# Mutating a nanobody against a Cetobacterium cofactor biosynthesis protein

The target is a Cetobacterium protein containing a dinitrogenase iron-molybdenum cofactor biosynthesis domain, and the binder is a 116-residue nanobody.

Target sequence: MKIAIVADNNKVSQHFGKAPGFFVYDGTNKTYYESIGHGAIPKQLKELGIDFVACGGIGEGAMNNLKEMNIKAFTGLEGFCDDIANGFFKQILVTGNSGCNSHDHSHHSHHSCNCKCGK

Starting nanobody: EVQLVESGGGLVQAGGSLGLSCSASGLISSLVEMGWYRQAPGKQREFVARILGVNILNYADTVKGRFTISRDNAKNTVYLQMNSLKPEDTAVYYCSSIDRSPRDYWGQGTLVTVSS

Numbering runs sequentially along each chain, with no antibody scheme. The site was a largely hydrophobic patch formed by the target's strand residues F52 and F74, helix residues I84, F88 and I92, and loop residues M1 and L77. The target's K72 made a salt bridge with the nanobody's D104.

All structures and binding outcomes here were predicted by computer, and none was measured. Each variant was built on the running best, initially the starting nanobody, and compared with it.

## 1. E33->F, M34->V, I56->T, I98->T

In CDR1, E33 lay against the target's F74, and M34 against its I92 and L93. I56 (CDR2) met the target's I84 and G87, while I98 (CDR3) covered its F52 and F74.

This variant's predicted binding underperformed the running best. F33 added the target's K72 and V34 kept the old partners, but T56 made only faint contact, and T98 traded the target's F74 for K72. No single mutation could be blamed.

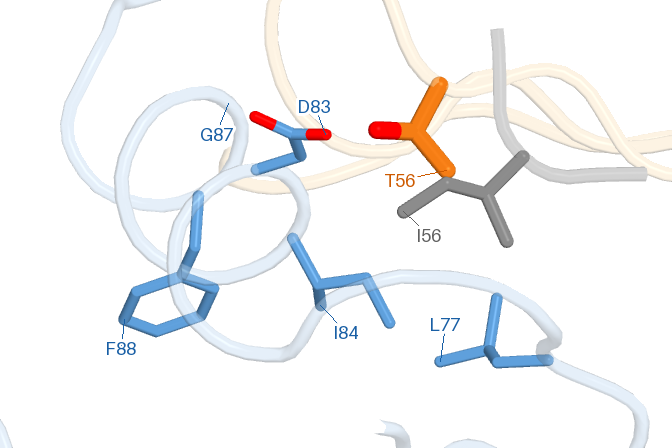
I56->T near the target's L77, D83 and I84, with the old side chain gray, the new one orange and target residues blue. Here and below, any dashes link polar atoms that lie close in one sampled model; the text goes by what most predictions agree on, which may be fewer bonds.

## 2. R50->K, L52->V

Both positions are in CDR2. R50 grazed the target's F74 and T75, and L52 rested on its F74 and F88.

The pair was predicted to weaken binding greatly, and no reliable complex emerged. Valine is a carbon shorter than leucine and may have failed to span the two rings, though the lysine could also have been responsible.

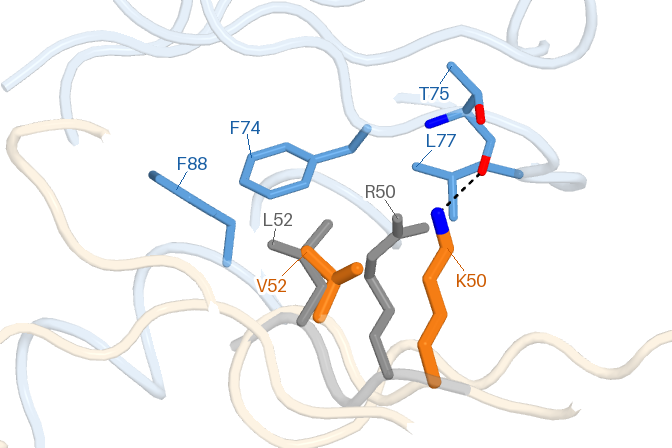
L52->V and R50->K beside the target's F74, T75 and F88.

## 3. R100->M

R100, in CDR3, leaned against the target's M1.

Per the model, R100->M probably lowered affinity. Methionine kept that contact, so the contacts didn't explain the loss. Arginine's charge or extra reach may have mattered.

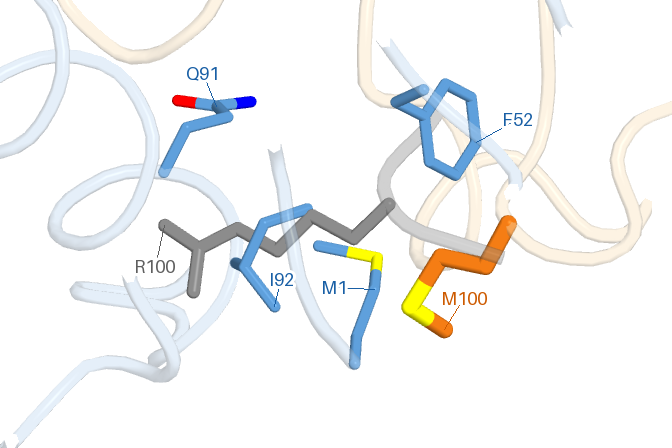
R100->M with the target's M1, F52 and I92.

## 4. L27->S, I28->Q, I98->L, R100->L

In CDR1, L27 had no consistent partner and I28 touched the target's L93. In CDR3, I98 sat on the target's F52 and F74, and R100 on its M1.

The variant's modelled binding fell far below the running best. The nanobody shifted, leaving S27 and Q28 without stable partners. L98 added the target's K72 and L100 its I92, but the nanobody's P102 lost the target's D51 and K72. The new hydrophobic contacts apparently didn't make up for those lost.

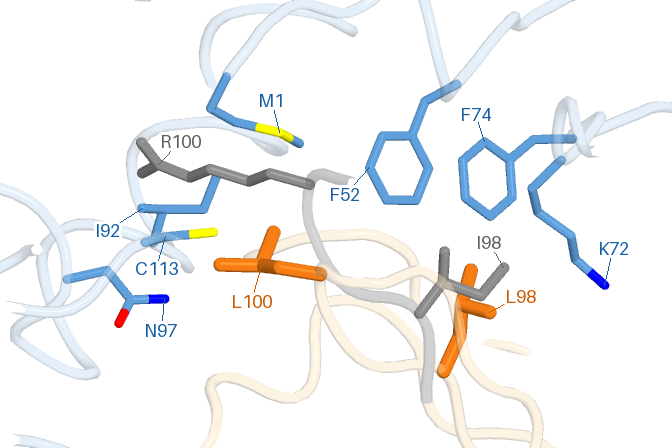
R100->L and I98->L with the target's M1, F52, K72, F74 and I92.

## 5. S29->T, I98->T

S29, in CDR1, only brushed the target's Q91 and L93. I98 lay on the target's F52 and F74.

Together these mutations strengthened predicted binding, and the variant became the running best. In a shifted pose, T98 touched only the target's K72. CDR1 gained backbone-to-backbone hydrogen bonds from T29 to the target's V94 and from L31 to its I92, while the nanobody's V54 lost one to the target's G87.

Threonine favors extended backbones, which may have helped CDR1 pair with this loop. Neither mutation was tested alone, so the credit belonged to the pair.

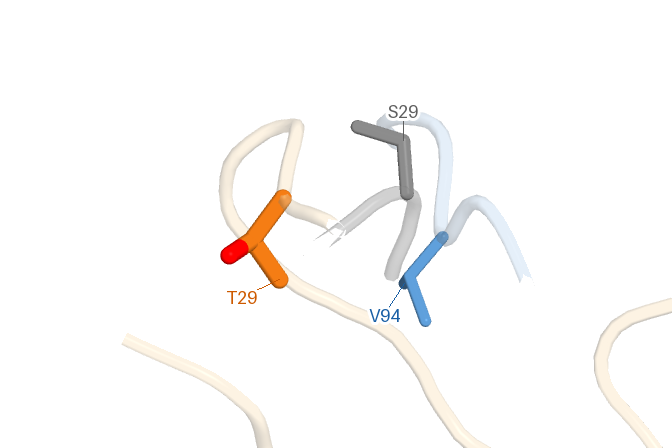
S29->T beside the target's V94, with the old binder laid onto the new pose.

## 6. E33->Y, G53->R

E33 contacted the target's F74. G53, in CDR2, sat lightly against the target's G87, F88, K90 and I92.

The model suggested a large drop in affinity and could not place the nanobody with confidence. Glycine fits tight spaces and allows unusual backbone angles, so arginine may have crowded the helix or distorted CDR2. The tyrosine's share was unknown.

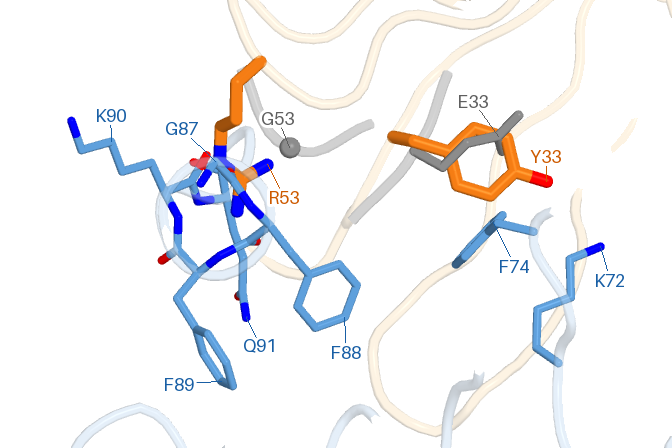
G53->R and E33->Y, overlaid on the earlier pose, near the target's F74, G87, F88 and K90.

## 7. I28->G, L31->F, I56->L, T98->L

I28 now touched the target's T95, and L31 bonded to the backbone of its I92 and contacted V94. I56 met the target's I84 and G87, and T98 its K72.

This variant was computed to underperform the running best by a wide margin. Both new leucines gained partners, but the pose moved. G28 and F31 had no lasting contacts, and T29 lost its bond to the target's V94. CDR1 coming loose was a plausible cause, perhaps helped by glycine's flexibility.

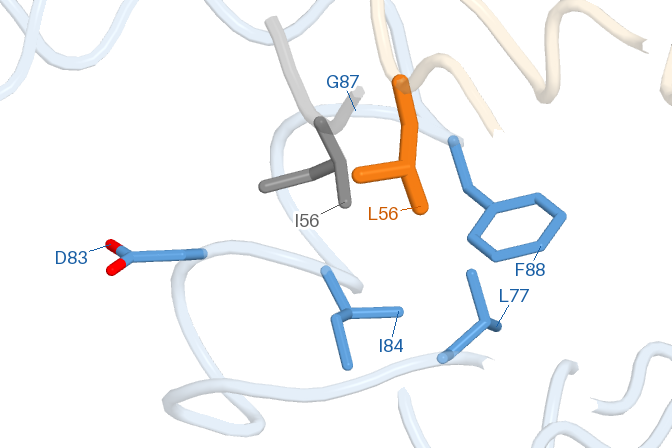
I56->L among the target's L77, I84 and G87.

## 8. N58->H

N58, in CDR2, hydrogen-bonded to the backbone of the target's G76 and lay against its L77.

N58->H sharply weakened predicted binding. Histidine kept both contacts and added a bond to the target's T75 backbone, and V54 regained its bond to the target's G87. However, the nanobody's K64 lost a salt bridge with the target's E78. The bulkier ring may have disturbed this edge of the interface, although the contacts hardly explained so large a drop.

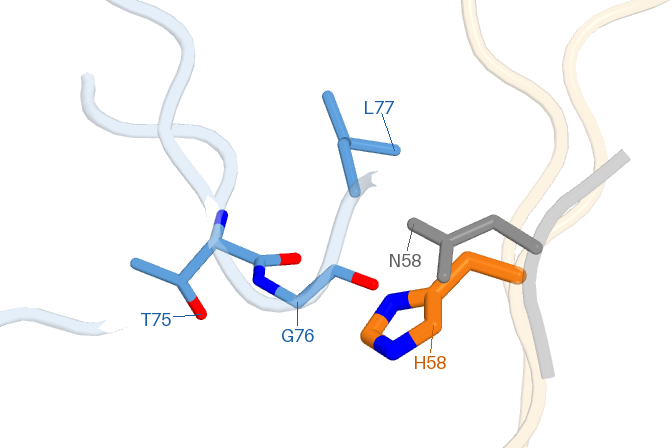
N58->H against the target's T75, G76 and L77.

## 9. S30->A, L31->F, G53->I, R100->K

In CDR1, S30 touched the target's Q91, and L31 its I92 and V94. G53 skimmed the target's helix around G87 and F88, while R100 met its M1 and Q91.

Per the model, these mutations probably cut affinity severely, and no dependable pose was found. As in variant 6, a bulky residue had replaced G53, making it a suspect, though not the only one.

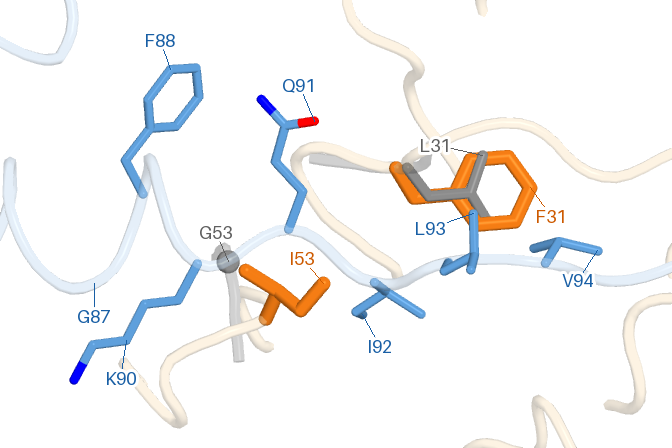
G53->I and L31->F, overlaid on the earlier pose, near the target's G87, F88, I92 and V94.

## 10. I56->T

I56 rested on the target's helix at I84 and G87.

The I56->T variant's predicted binding outperformed the running best, so it was carried forward. Threonine only grazed the target's L77, D83 and I84. Nearby, the nanobody's V54 moved its backbone hydrogen bond from the target's K90 to G87 and settled against that glycine.

A smaller side chain may have let CDR2 sit more snugly on the helix. The same mutation had been part of variant 1, which showed how a group can hide a useful change.

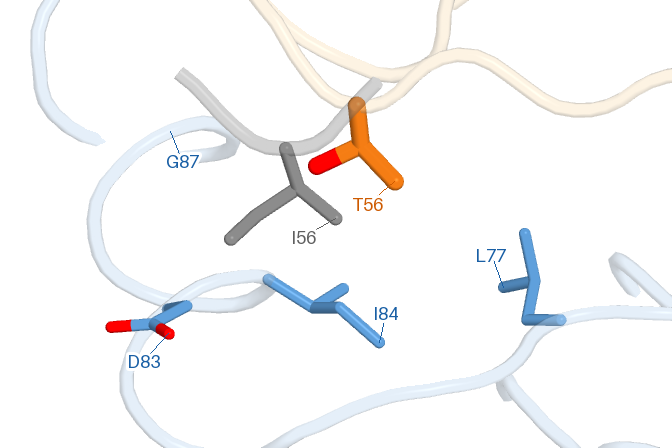
I56->T with the target's L77, D83, I84 and G87.

## 11. S30->R

In this running best, S30 made only slight contact with the target's I92 and L93.

S30->R left predicted binding essentially unchanged and was not kept. Arginine reached the target's Q91, but one contact by a flexible side chain seemingly added little.

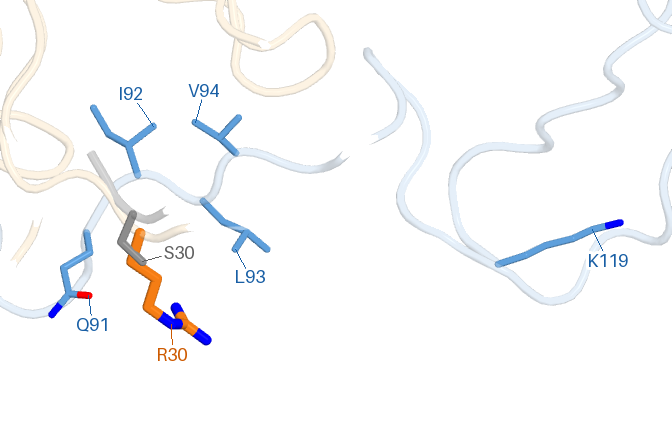
S30->R near the target's Q91, I92 and L93.

## 12. P102->L

P102, in CDR3, sat against the target's F52 and K72.

According to the model, P102->L probably lowered affinity. Leucine kept the target's F52 but exchanged K72 for D51, a charged partner poorly suited to a greasy side chain. Losing proline's rigidity may also have loosened CDR3.

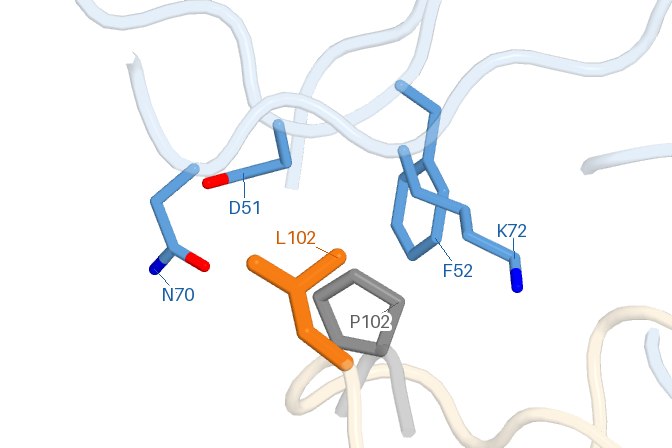
P102->L with the target's D51, F52 and K72.

## 13. I28->V, S30->Q, G53->S, R100->L

Three of the old residues made only glancing contacts: I28 with the target's V94 to G96, S30 with its I92 and L93, and G53 with its G87 and F88. R100 lay on the target's M1.

Predicted binding trailed the running best badly, with no trustworthy pose. Even serine might have been too large at position 53, but the variant also removed R100, whose replacement had already hurt in variant 3.

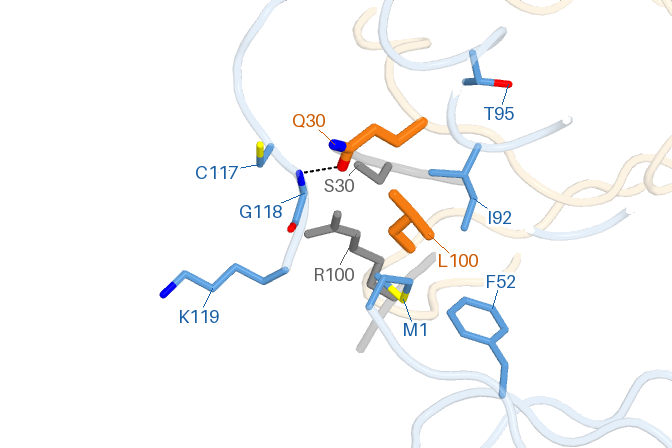
R100->L and S30->Q with the target's M1, F52, I92 and T95.

## 14. S30->R, L31->F, R50->Y, L57->K

S30 and L31 both brushed the target's I92, and S30 also its L93. In CDR2, R50 hydrogen-bonded to the target's T75 backbone, and L57 had no regular partner.

These four mutations strengthened modelled binding, giving a new running best. The pose shifted, and Y50 retained the T75 bond while lying against the target's F74 and L77. R30 bonded to the target's I92 backbone and touched V94, F31's backbone bonded to the target's Q91, and K57 just reached its L77. T56 gained firmer contact with the target's L77 and I84, while N58 lost its G76 bond and L77 contact.

Tyrosine plausibly suited this spot by offering both a ring and a hydroxyl, but it was never isolated. Context seemed to matter, since S30->R had been neutral alone and L31->F had appeared in two much poorer variants.

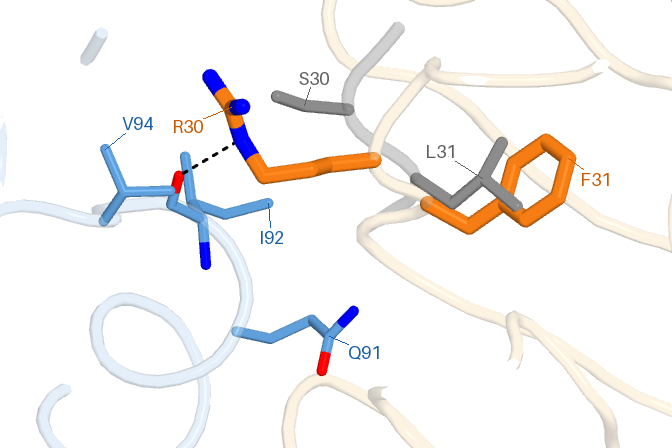
S30->R and L31->F beside the target's Q91, I92 and V94, with the old binder laid onto the new pose.

## 15. G53->L, R100->L

G53 lay just within reach of the target's G87, F88 and Q91. R100 contacted the target's M1 and I92.

Per the model, the pair probably reduced affinity drastically, and the complex could not be modelled reliably. Crowding at position 53 and loss of the arginine were both reasonable explanations.

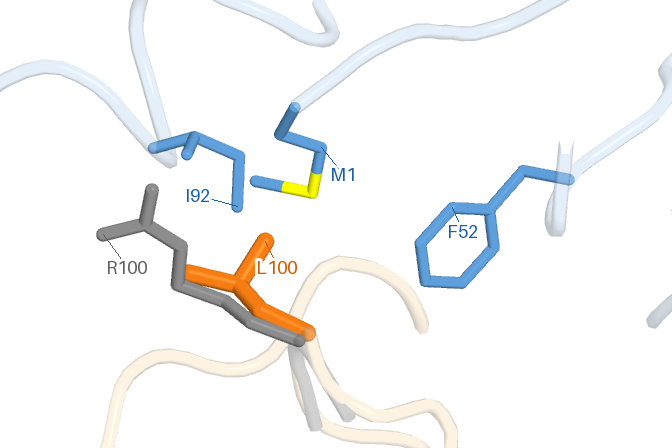
R100->L, overlaid on the earlier pose, with the target's M1, F52 and I92.

## 16. G53->L, T98->Y

G53 again sat close to the target's G87, F88 and Q91, while T98 touched its K72.

This variant's computed binding fell far short of the running best, and no convincing pose emerged. Tyrosine may have been too large beside the target's strands, but the pose had also vanished with every earlier G53 replacement.

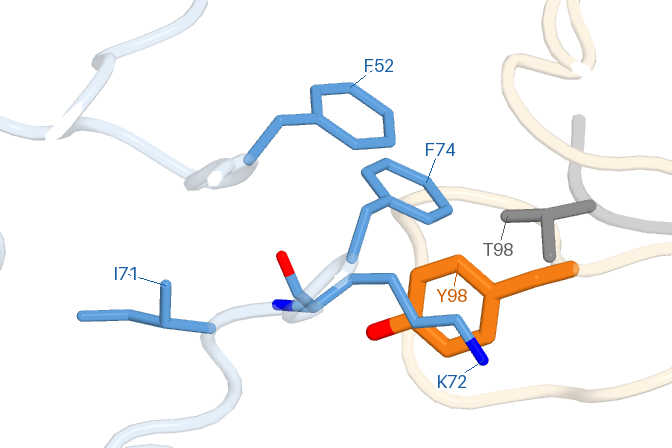
T98->Y, overlaid on the earlier pose, near the target's F52, K72 and F74.

## The best design and what the target wants

Variant 14 was the overall best, with a confidently modelled interface and far better predicted binding than the start. It carried S29->T, S30->R, L31->F, R50->Y, I56->T, L57->K and I98->T.

Final nanobody: EVQLVESGGGLVQAGGSLGLSCSASGLITRFVEMGWYRQAPGKQREFVAYILGVNTKNYADTVKGRFTISRDNAKNTVYLQMNSLKPEDTAVYYCSSTDRSPRDYWGQGTLVTVSS

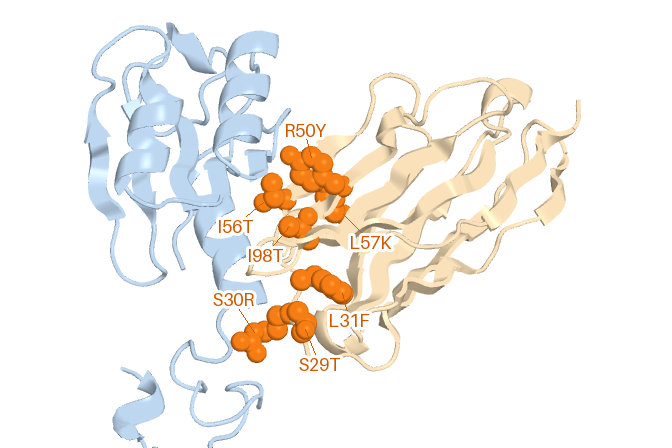
The whole final complex, with the target pale blue, the binder pale orange and side chains that differ from the start as orange spheres.

The predictions favored hydrophobic cover for the target's F52, F74, L77 and F88, supplied by the nanobody's V32, Y50, L52 and P102. Around that patch they favored hydrogen bonds to the target's backbone: Y50 and N58 to T75, V54 to G87, and R30 to I92. The nanobody's F31 backbone and framework N73 bonded to the target's Q91, and D104 paired with its K72.

Single mutations supported threonine over isoleucine at nanobody position 56, asparagine over histidine at 58, arginine over methionine at 100 and proline over leucine at 102. T29, T98, R30, F31, Y50 and K57 were favored only in combinations.

Above all, the predictions argued against replacing the nanobody's G53. Every variant that did so lost its pose, although each carried other mutations too. They also discouraged adding bulk just to gain contacts, since larger residues at 58 and 98 appeared only in poorer variants, even when they touched more of the target.